# Nanobody substitutions against flagellar protein FlgN

The target is the flagellar protein FlgN from Actinomycetota.

Target sequence: MPQSILQRRLVDVSERLKRLRAELAVTDEQLAFLEDEADDARLRALVAETPLGDVEARDARRHADALTRHRDALTRSVADLVREQDALLDRMSADLSAH

Starting nanobody, numbered sequentially along the chain: QVQLVESGGALVQPGGSLRLSCAASGFTFNDYFVRWYRQAPGKEREWVAAILWIIGFTTYEDSVKGRFTISRDDARNTVYLQMNSLKPEDTAVYYCAAGRVQALRGGRGTRGKYHWGQGTQVTVSS

Computed backbone of the complex, before any changes:
Amino acid sequence: MPQSILQRRLVDVSERLKRLRAELAVTDEQLAFLEDEADDARLRALVAETPLGDVEARDARRHADALTRHRDALTRSVADLVREQDALLDRMSADLSAH
Amino acid sequence: QVQLVESGGALVQPGGSLRLSCAASGFTFNDYFVRWYRQAPGKEREWVAAILWIIGFTTYEDSVKGRFTISRDDARNTVYLQMNSLKPEDTAVYYCAAGRVQALRGGRGTRGKYHWGQGTQVTVSS
Repeated sequence: MPQSILQRRLVDVSERLKRLRAELAVTDEQLAFLEDEADDARLRALVAETPLGDVEARDARRHADALTRHRDALTRSVADLVREQDALLDRMSADLSAH
Repeated sequence: QVQLVESGGALVQPGGSLRLSCAASGFTFNDYFVRWYRQAPGKEREWVAAILWIIGFTTYEDSVKGRFTISRDDARNTVYLQMNSLKPEDTAVYYCAAGRVQALRGGRGTRGKYHWGQGTQVTVSS
């Protein structure tokens, strides 16, 4: 792969990595809020002991869990991009040493 | 004043499509988790879809996955619900609700301070 193509790929991957890390940080903050809301709904349901309270607690937990799965997927995507970035840097280093 | 206004509800045949809109005035959706709910006559209000505006995260109730799509339009400060492959069981009044996701004043007891729209009727019938 020509050096100019490797450099463009590295820039692209690095920019995507910056964006995903920023999204992960915001996602973690938002998840903390959703976990608090899910905990509050569970406590209210335990005190009220009503079918409506049980449904509300289930939905709040469902939404927090859905965001957790999203956050975990973001973490995997970041790990994948880090591996791609490292591979591109290794290839560029090898090309420079050969020339 | 803070308002949410739903629109786009109609009578459609099974298999048809509709796009619902939820427009906000008096606030922007930036810090909001926006949810669509629906309520059929004699049934409890049920959650359908949600979007966490700032990161664009979406989640759906199982029975609408693959048929409904929630999206956002920053320029119009509006959330959409695109409903495809509509079925008679989708007949309901659809409501949008927006809850702020920053730290709530007064600790844990502040749940339920959502802004709600008036609802829009969707009827799926042959």

All structures and binding effects described here are predicted by computation, and none has been measured.

## CDR1 and CDR2 against the target helices

Step 1 makes the substitution F57I in CDR2 of the binder, where the phenylalanine rests on target A66, L67 and H70. The change is computed to be strongly unfavorable, so the starting nanobody remains the best design so far. The variant cannot be placed reliably on the target. A compact, branched side chain probably cannot cover this stretch of helix as a flat ring does.

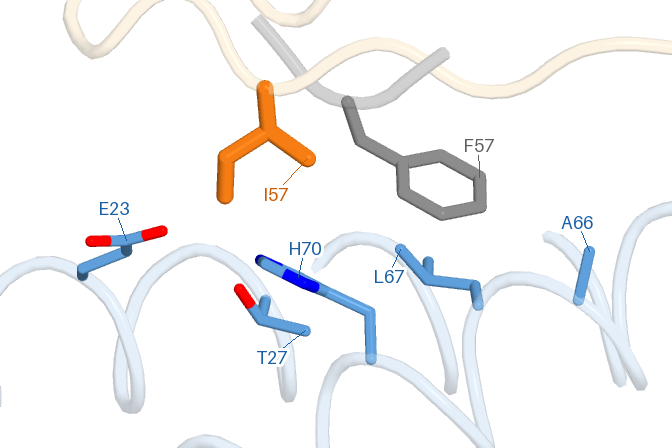
F57I with target E23, T27, A66, L67 and H70, showing the old side chain in gray, the new one in orange and the target residues in blue. Here and below, any dashes link polar atoms that lie close in one sampled model; the discussion ignores those that don't recur across predictions.

Step 2, R35E, reverses a charge in CDR1. The arginine lies against target H63 and forms a hydrogen bond with it. This substitution is expected to hurt and is not kept. No dependable binding geometry emerges, but target E37 is nearby, and repulsion between the two carboxylates is a plausible cause.

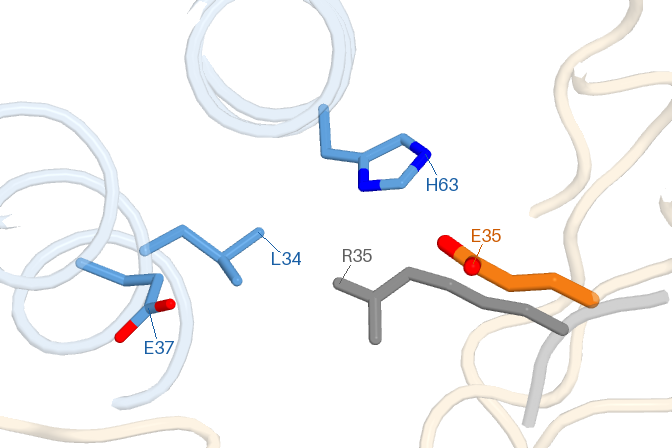
R35E beside target L34, E37 and H63.

Step 3 tries F57Y, adding a hydroxyl to the ring that covers target A66, L67 and H70. It is computed to be highly unfavorable, and phenylalanine stays. The position of this variant on the target is uncertain. Aromatic character alone seems insufficient, perhaps because the site has no room for the hydroxyl or no partner to replace the water it sheds.

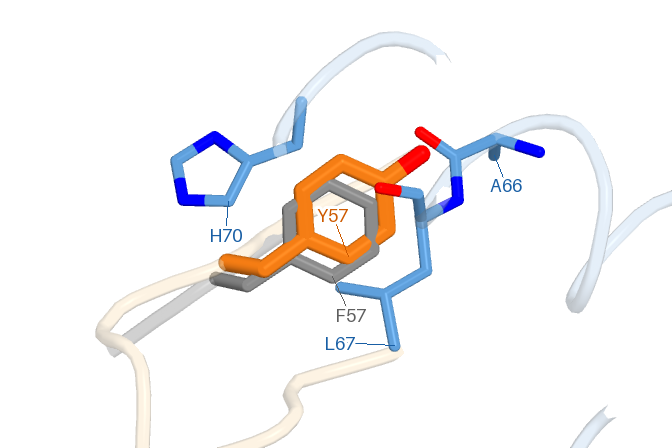
F57Y laid onto the earlier design's pose, with target A66, L67 and H70.

In step 4, L52N replaces a CDR2 leucine that touches target Q30 and L67. The substitution is expected to hurt badly and is dropped. The model settles on no trustworthy complex. Asparagine is close to leucine in size, which suggests that the trouble is a polar amide facing the hydrocarbon side chain of target L67.

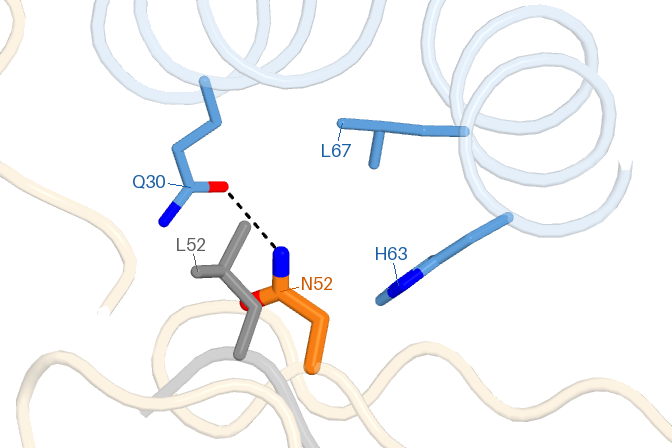
L52N among target Q30, H63 and L67.

Step 5, I54L, exchanges the CDR2 isoleucine resting on target V26 for its isomer. This is computed to be favorable, and the variant becomes the best design so far. The leucine only grazes target V26 and Q30, so direct contacts do not explain the gain. Moving the branch point away from the backbone may let the loop sit more comfortably.

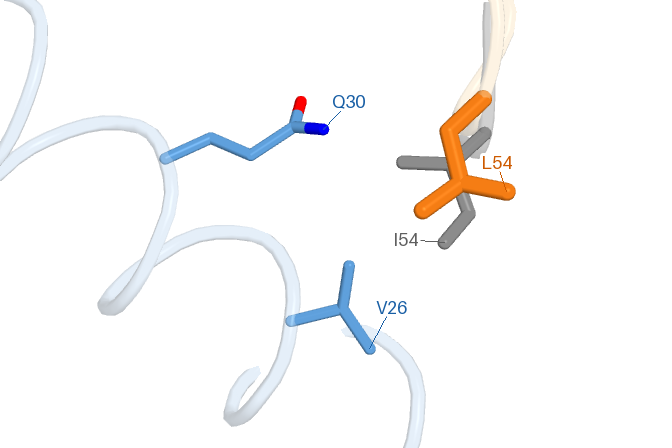
I54L next to target V26 and Q30.

Step 6 makes F33I in CDR1. Both chains have a phenylalanine numbered 33, and the binder's now contacts target L34, E37 and H63. The substitution is expected to hurt and is not carried forward. Isoleucine keeps only a faint contact with target L34, although binder W47 gains a hydrogen bond to target H63. The ring probably spans a gap that the shorter side chain cannot.

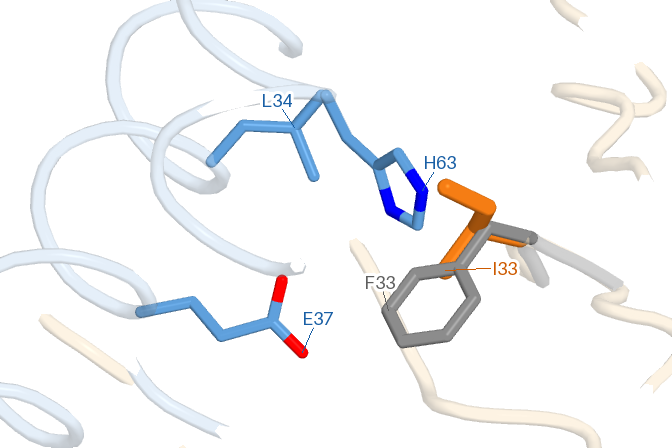
Binder F33I with target L34, E37 and H63.

## The CDR3 arginines and the flanks of CDR2

Step 7 combines R100G+R111K in CDR3. Binder R100 brushes target F33, while binder R111 lies against target D40. The pair is computed to be strongly unfavorable, and both arginines stay. There is no reliable pose to inspect. Glycine may loosen the loop, or lysine may fail to reproduce arginine's reach, but the two effects cannot be separated.

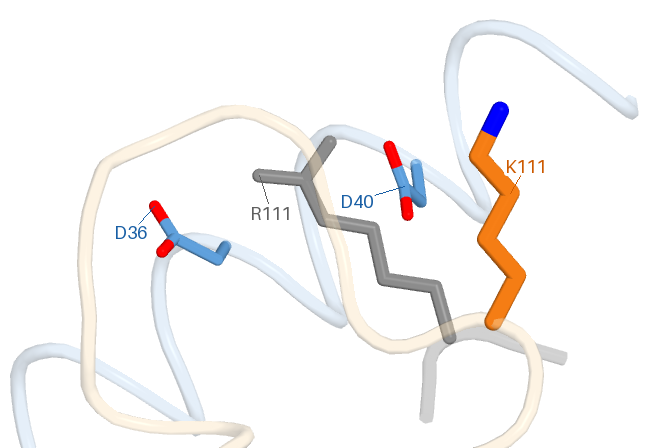
R111K near target D36 and D40.

Step 8 is T59V, at a CDR2 threonine that touches target A66. It is expected to hurt a great deal and is set aside. The variant has no well-defined placement, and the old contact does not explain why a side chain of nearly identical shape fares so differently. The hydroxyl may support the binder's local structure or favor a partly solvated position.

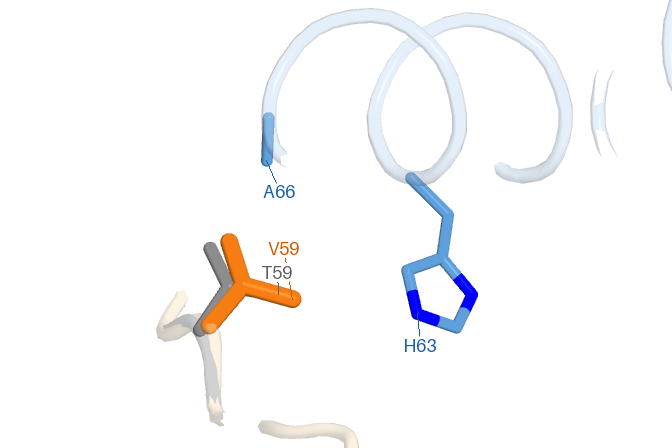
T59V superimposed on the earlier design's pose, with target H63 and A66.

Step 9 pairs L52G+R111K, altering binder residues that contact target L67 and D40, respectively. The result is computed to be very unfavorable, and neither substitution is kept. The complex is too uncertain for new contacts to be read. Losing the leucine's nonpolar surface would fit the result for L52N, but R111K has not been tested alone and may share the responsibility.

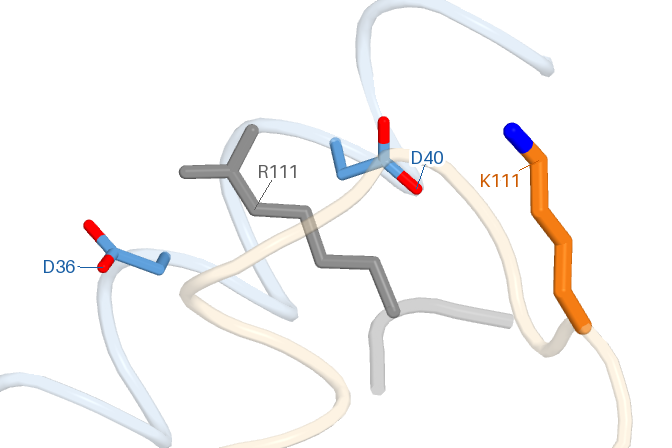
R111K laid onto the earlier design's pose, with target D36 and D40.

## CDR3 around target F33

Step 10, V101T, places a hydroxyl where a CDR3 valine sits against target Q30 and F33. The predicted effect is about neutral, and valine is retained. Threonine forms a hydrogen bond to target Q30, and binder Y37 picks up a contact with target D59. The polar interaction may roughly repay the lost nonpolar packing.

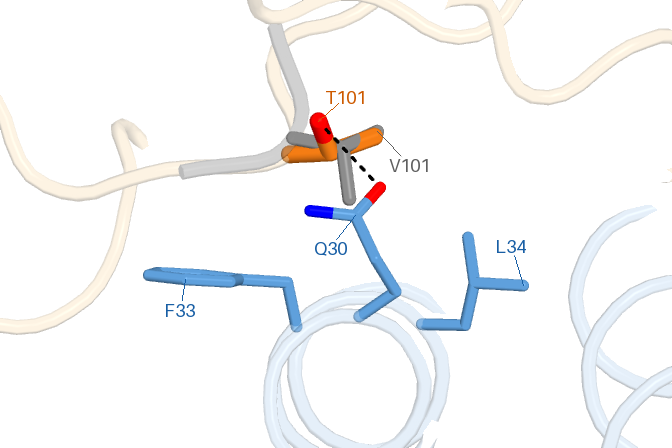
V101T with target Q30, F33 and L34.

Step 11 changes two CDR3 neighbors with A103G+L104K. The alanine lightly touches target E29 and F33, and the leucine has no persistent partner on the target. Together the substitutions are expected to help, and both join I54L in the best design so far.

The new residues make only glancing contacts, glycine with target E29 and F33 and lysine with target F33. However, binder Q102 now hydrogen-bonds to target E29 and lies against target Q30, and binder E44 meets target P51. The benefit may come from a loop adjustment that positions other residues, though neither substitution can be credited alone.

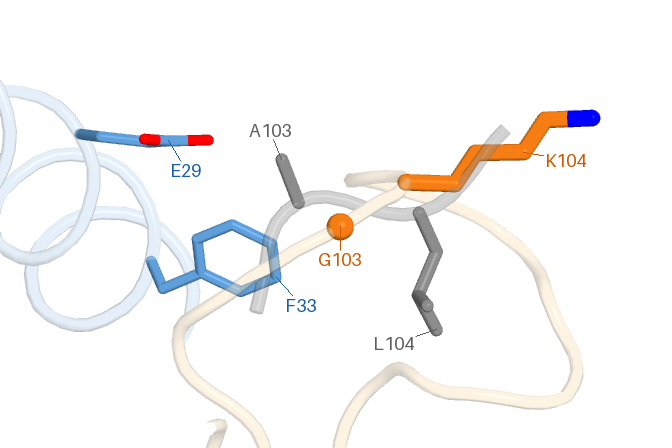
A103G+L104K beside target E29 and F33.

Step 12 makes G99Y, at a CDR3 glycine with no lasting target contact. It is computed to be favorable and is carried into the best design so far. Tyrosine lies against target F33, L34 and E37 and forms a hydrogen bond to the backbone of target F33.

Elsewhere, binder W47, L52 and I55 gain contacts with target H63, Q30 and E23, respectively, while binder E44, W47 and A50 lose theirs with target P51, D59 and H63. The likely benefit is that the ring fills unused space against the helix while the hydrogen bond fixes its orientation.

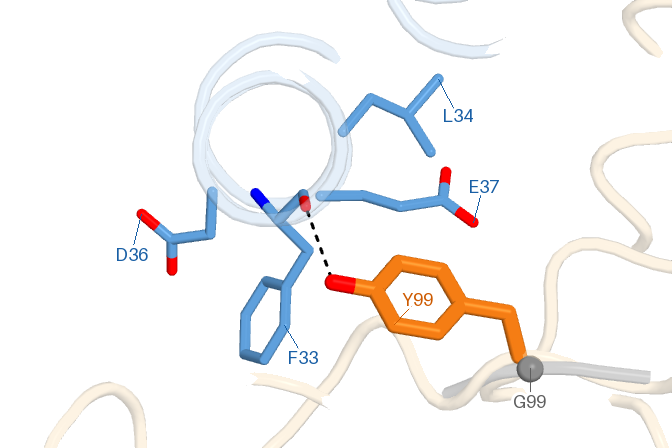
G99Y with target F33, L34, D36 and E37.

Step 13, G103W, puts the largest side chain where glycine just brushes target F33. This is expected to hurt severely, so glycine stays. Tryptophan only skims target E29, Q30 and F33. Binder R105 loses its contacts with target A32 and F33, and binder I55 leaves target E23. A new salt bridge from binder R111 to target D40 and a hydrogen bond from binder W47 to target H63 do not compensate. The bulk probably displaces neighbors without finding a pocket of its own.

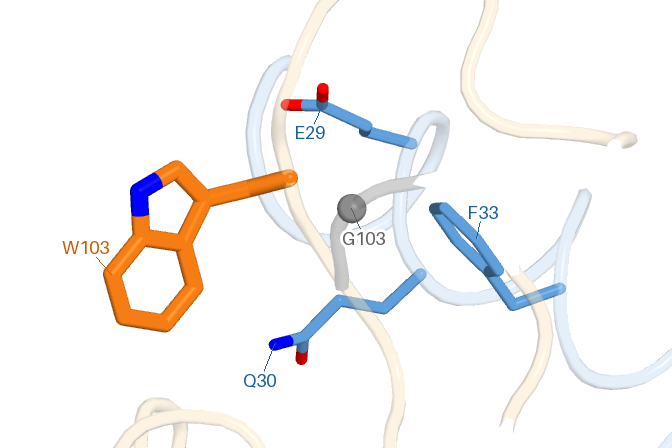
G103W with target E29, Q30 and F33, the old binder laid onto the new pose.

## The CDR2 patch and the surface around target L34 and E37

Step 14 introduces a charge with L54R, at a leucine that now rests on target V26. Predicted binding is essentially unchanged, and leucine is kept. Arginine also lies on target V26, presumably through the hydrocarbon part of its side chain. Unlike isoleucine, neither residue branches at the beta carbon, which may matter more here than charge.

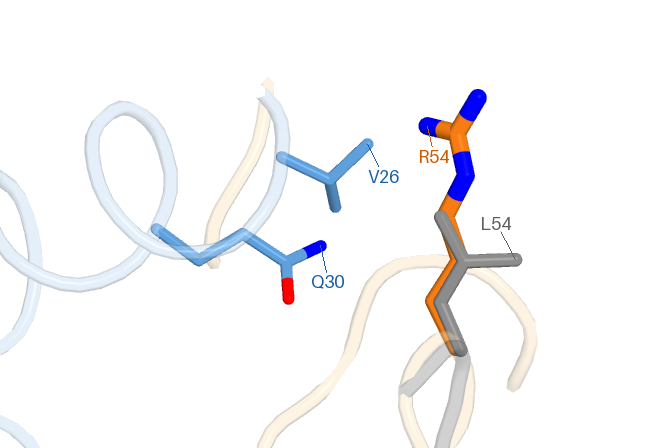
L54R next to target V26 and Q30.

Step 15 applies F57I to the best design so far, in which the ring still covers target A66, L67 and H70. The substitution is again computed to be strongly unfavorable and is discarded. Isoleucine reaches target L67 and H70 but not A66, and the binder shifts. Some new contacts form, but binder Y99 loses its backbone hydrogen bond and its contact with target L34, and binder R105 leaves target F33. The ring at 57 thus appears to help orient the whole nanobody, including CDR3.

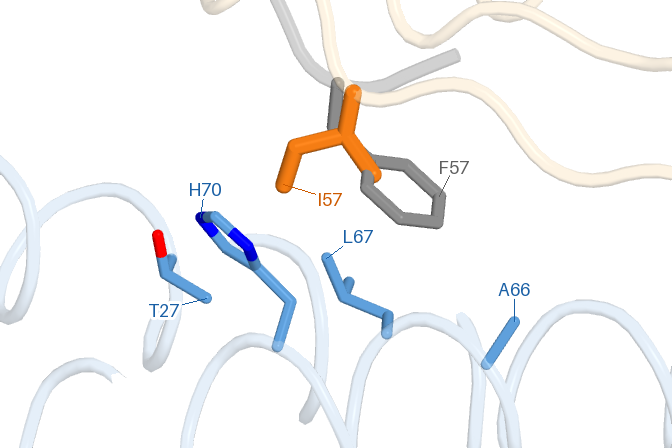
F57I with target T27, A66, L67 and H70.

Step 16, Y99W, enlarges the ring that touches target F33, L34 and E37 and hydrogen-bonds to the target backbone. It is expected to hurt, and tyrosine remains. Tryptophan contacts the same residues without the hydrogen bond, and binder T110 loses its hold on target D36 and D40. The site probably favors both the size and the hydroxyl of tyrosine.

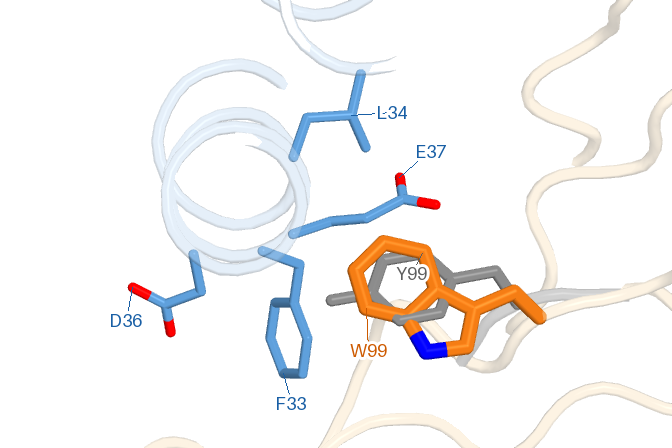
Y99W among target F33, L34, D36 and E37.

Step 17 is R35Q. The arginine now forms a salt bridge with target E37 as well as touching and hydrogen-bonding to target H63. The change is computed to be roughly neutral, and arginine stays. Glutamine scarcely reaches target H63, binder W47 gains a hydrogen bond to that histidine, and binder K113 loses contact with target F33. Taken with R35E, this suggests that avoiding a negative charge matters more than keeping the salt bridge.

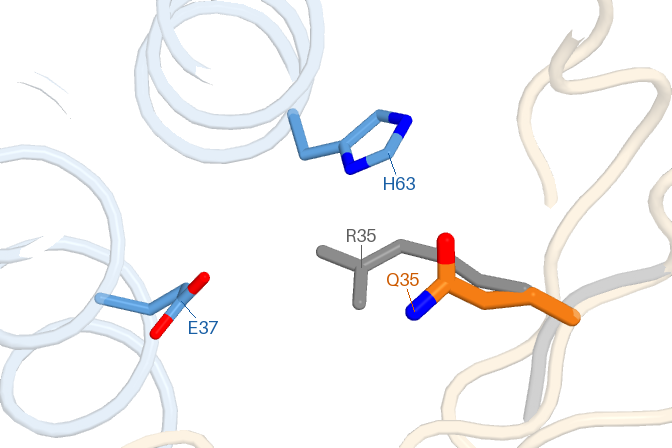
R35Q beside target E37 and H63.

Step 18 combines F33L+Y99G. Binder F33 sits on target L34 and H63, while binder Y99 contacts target F33, L34 and E37 and makes its backbone hydrogen bond. The pair is expected to hurt greatly and is rejected. Leucine only grazes target L34, and glycine holds no stable contact. Binder Q102 gains hydrogen bonds to target E29 and Q30, but binder L52 leaves target Q30 and binder T110 loses interactions with target D36 and D40. Removing both rings probably uncovers target L34, although each substitution's share is unknown.

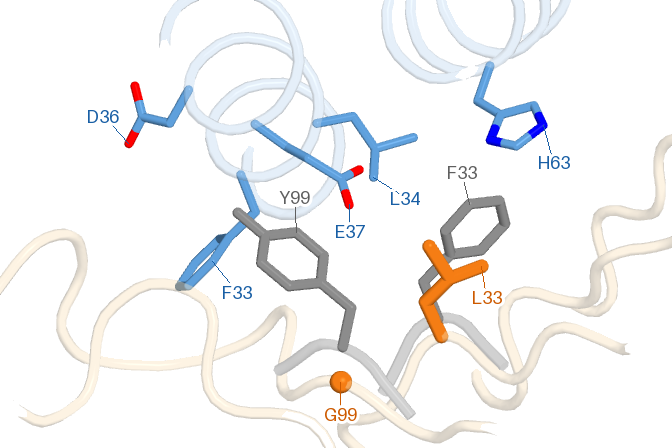
Binder F33L+Y99G with target F33, L34, D36, E37 and H63.

Step 19 makes I55P+Y99I, replacing the CDR2 isoleucine on target E23, V26 and T27 along with the tyrosine on target F33, L34 and E37. This is computed to be highly unfavorable, and neither change is kept. Proline has no consistent target contact, the new isoleucine barely reaches target E37, and the binder moves, losing the salt bridge from its R45 to target E56. Two packing sites are lost together and proline may also distort CDR2, so the cost cannot be assigned to either substitution.

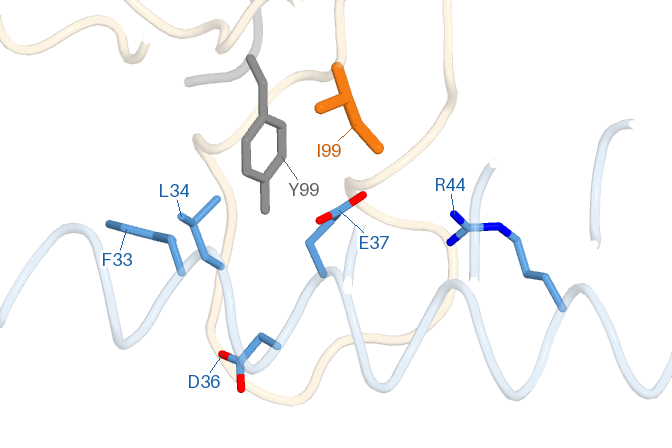
Y99I with target F33, L34, D36, E37 and R44.

## The interface as a whole

The best design overall carries I54L+G99Y+A103G+L104K. It is computed to be far more favorable than the starting nanobody, and its interface is predicted with confidence.

Final sequence: QVQLVESGGALVQPGGSLRLSCAASGFTFNDYFVRWYRQAPGKEREWVAAILWLIGFTTYEDSVKGRFTISRDDARNTVYLQMNSLKPEDTAVYYCAAYRVQGKRGGRGTRGKYHWGQGTQVTVSS

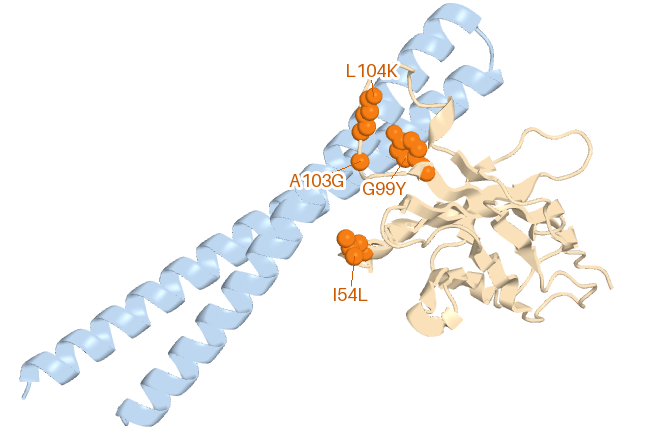
The whole final complex, with the target in pale blue, the binder in pale orange and the side chains that differ from the start as orange spheres.

The predictions favor closely fitted nonpolar side chains on the FlgN helices. In CDR2, that means phenylalanine at 57 over target A66, L67 and H70, and leucine at 52 against target Q30 and L67. Binder I55 covers target E23, V26 and T27, although its contribution is not isolated. Around target L34, the preferred binder residues are phenylalanine at 33 and tyrosine at 99, the latter adding a hydrogen bond to the target backbone.

Polar contacts surround this modelled core. Binder R35, R45 and R105 form salt bridges with target E37, E56 and D36, respectively, and binder T110 and Y114 hydrogen-bond to target D40 and E37. Some binder positions allow a choice: arginine or glutamine at 35, leucine or arginine at 54, and valine or threonine at 101. Glycine at 103 and lysine at 104 are favored as a pair.

The predictions argue against glutamate at binder position 35, asparagine at 52, valine at 59, tryptophan at 99 or 103, and the combination R100G+R111K. They also favor keeping the binder's rings at 33, 57 and 99 as they are, since at 57 and 99 even another aromatic residue is expected to hurt.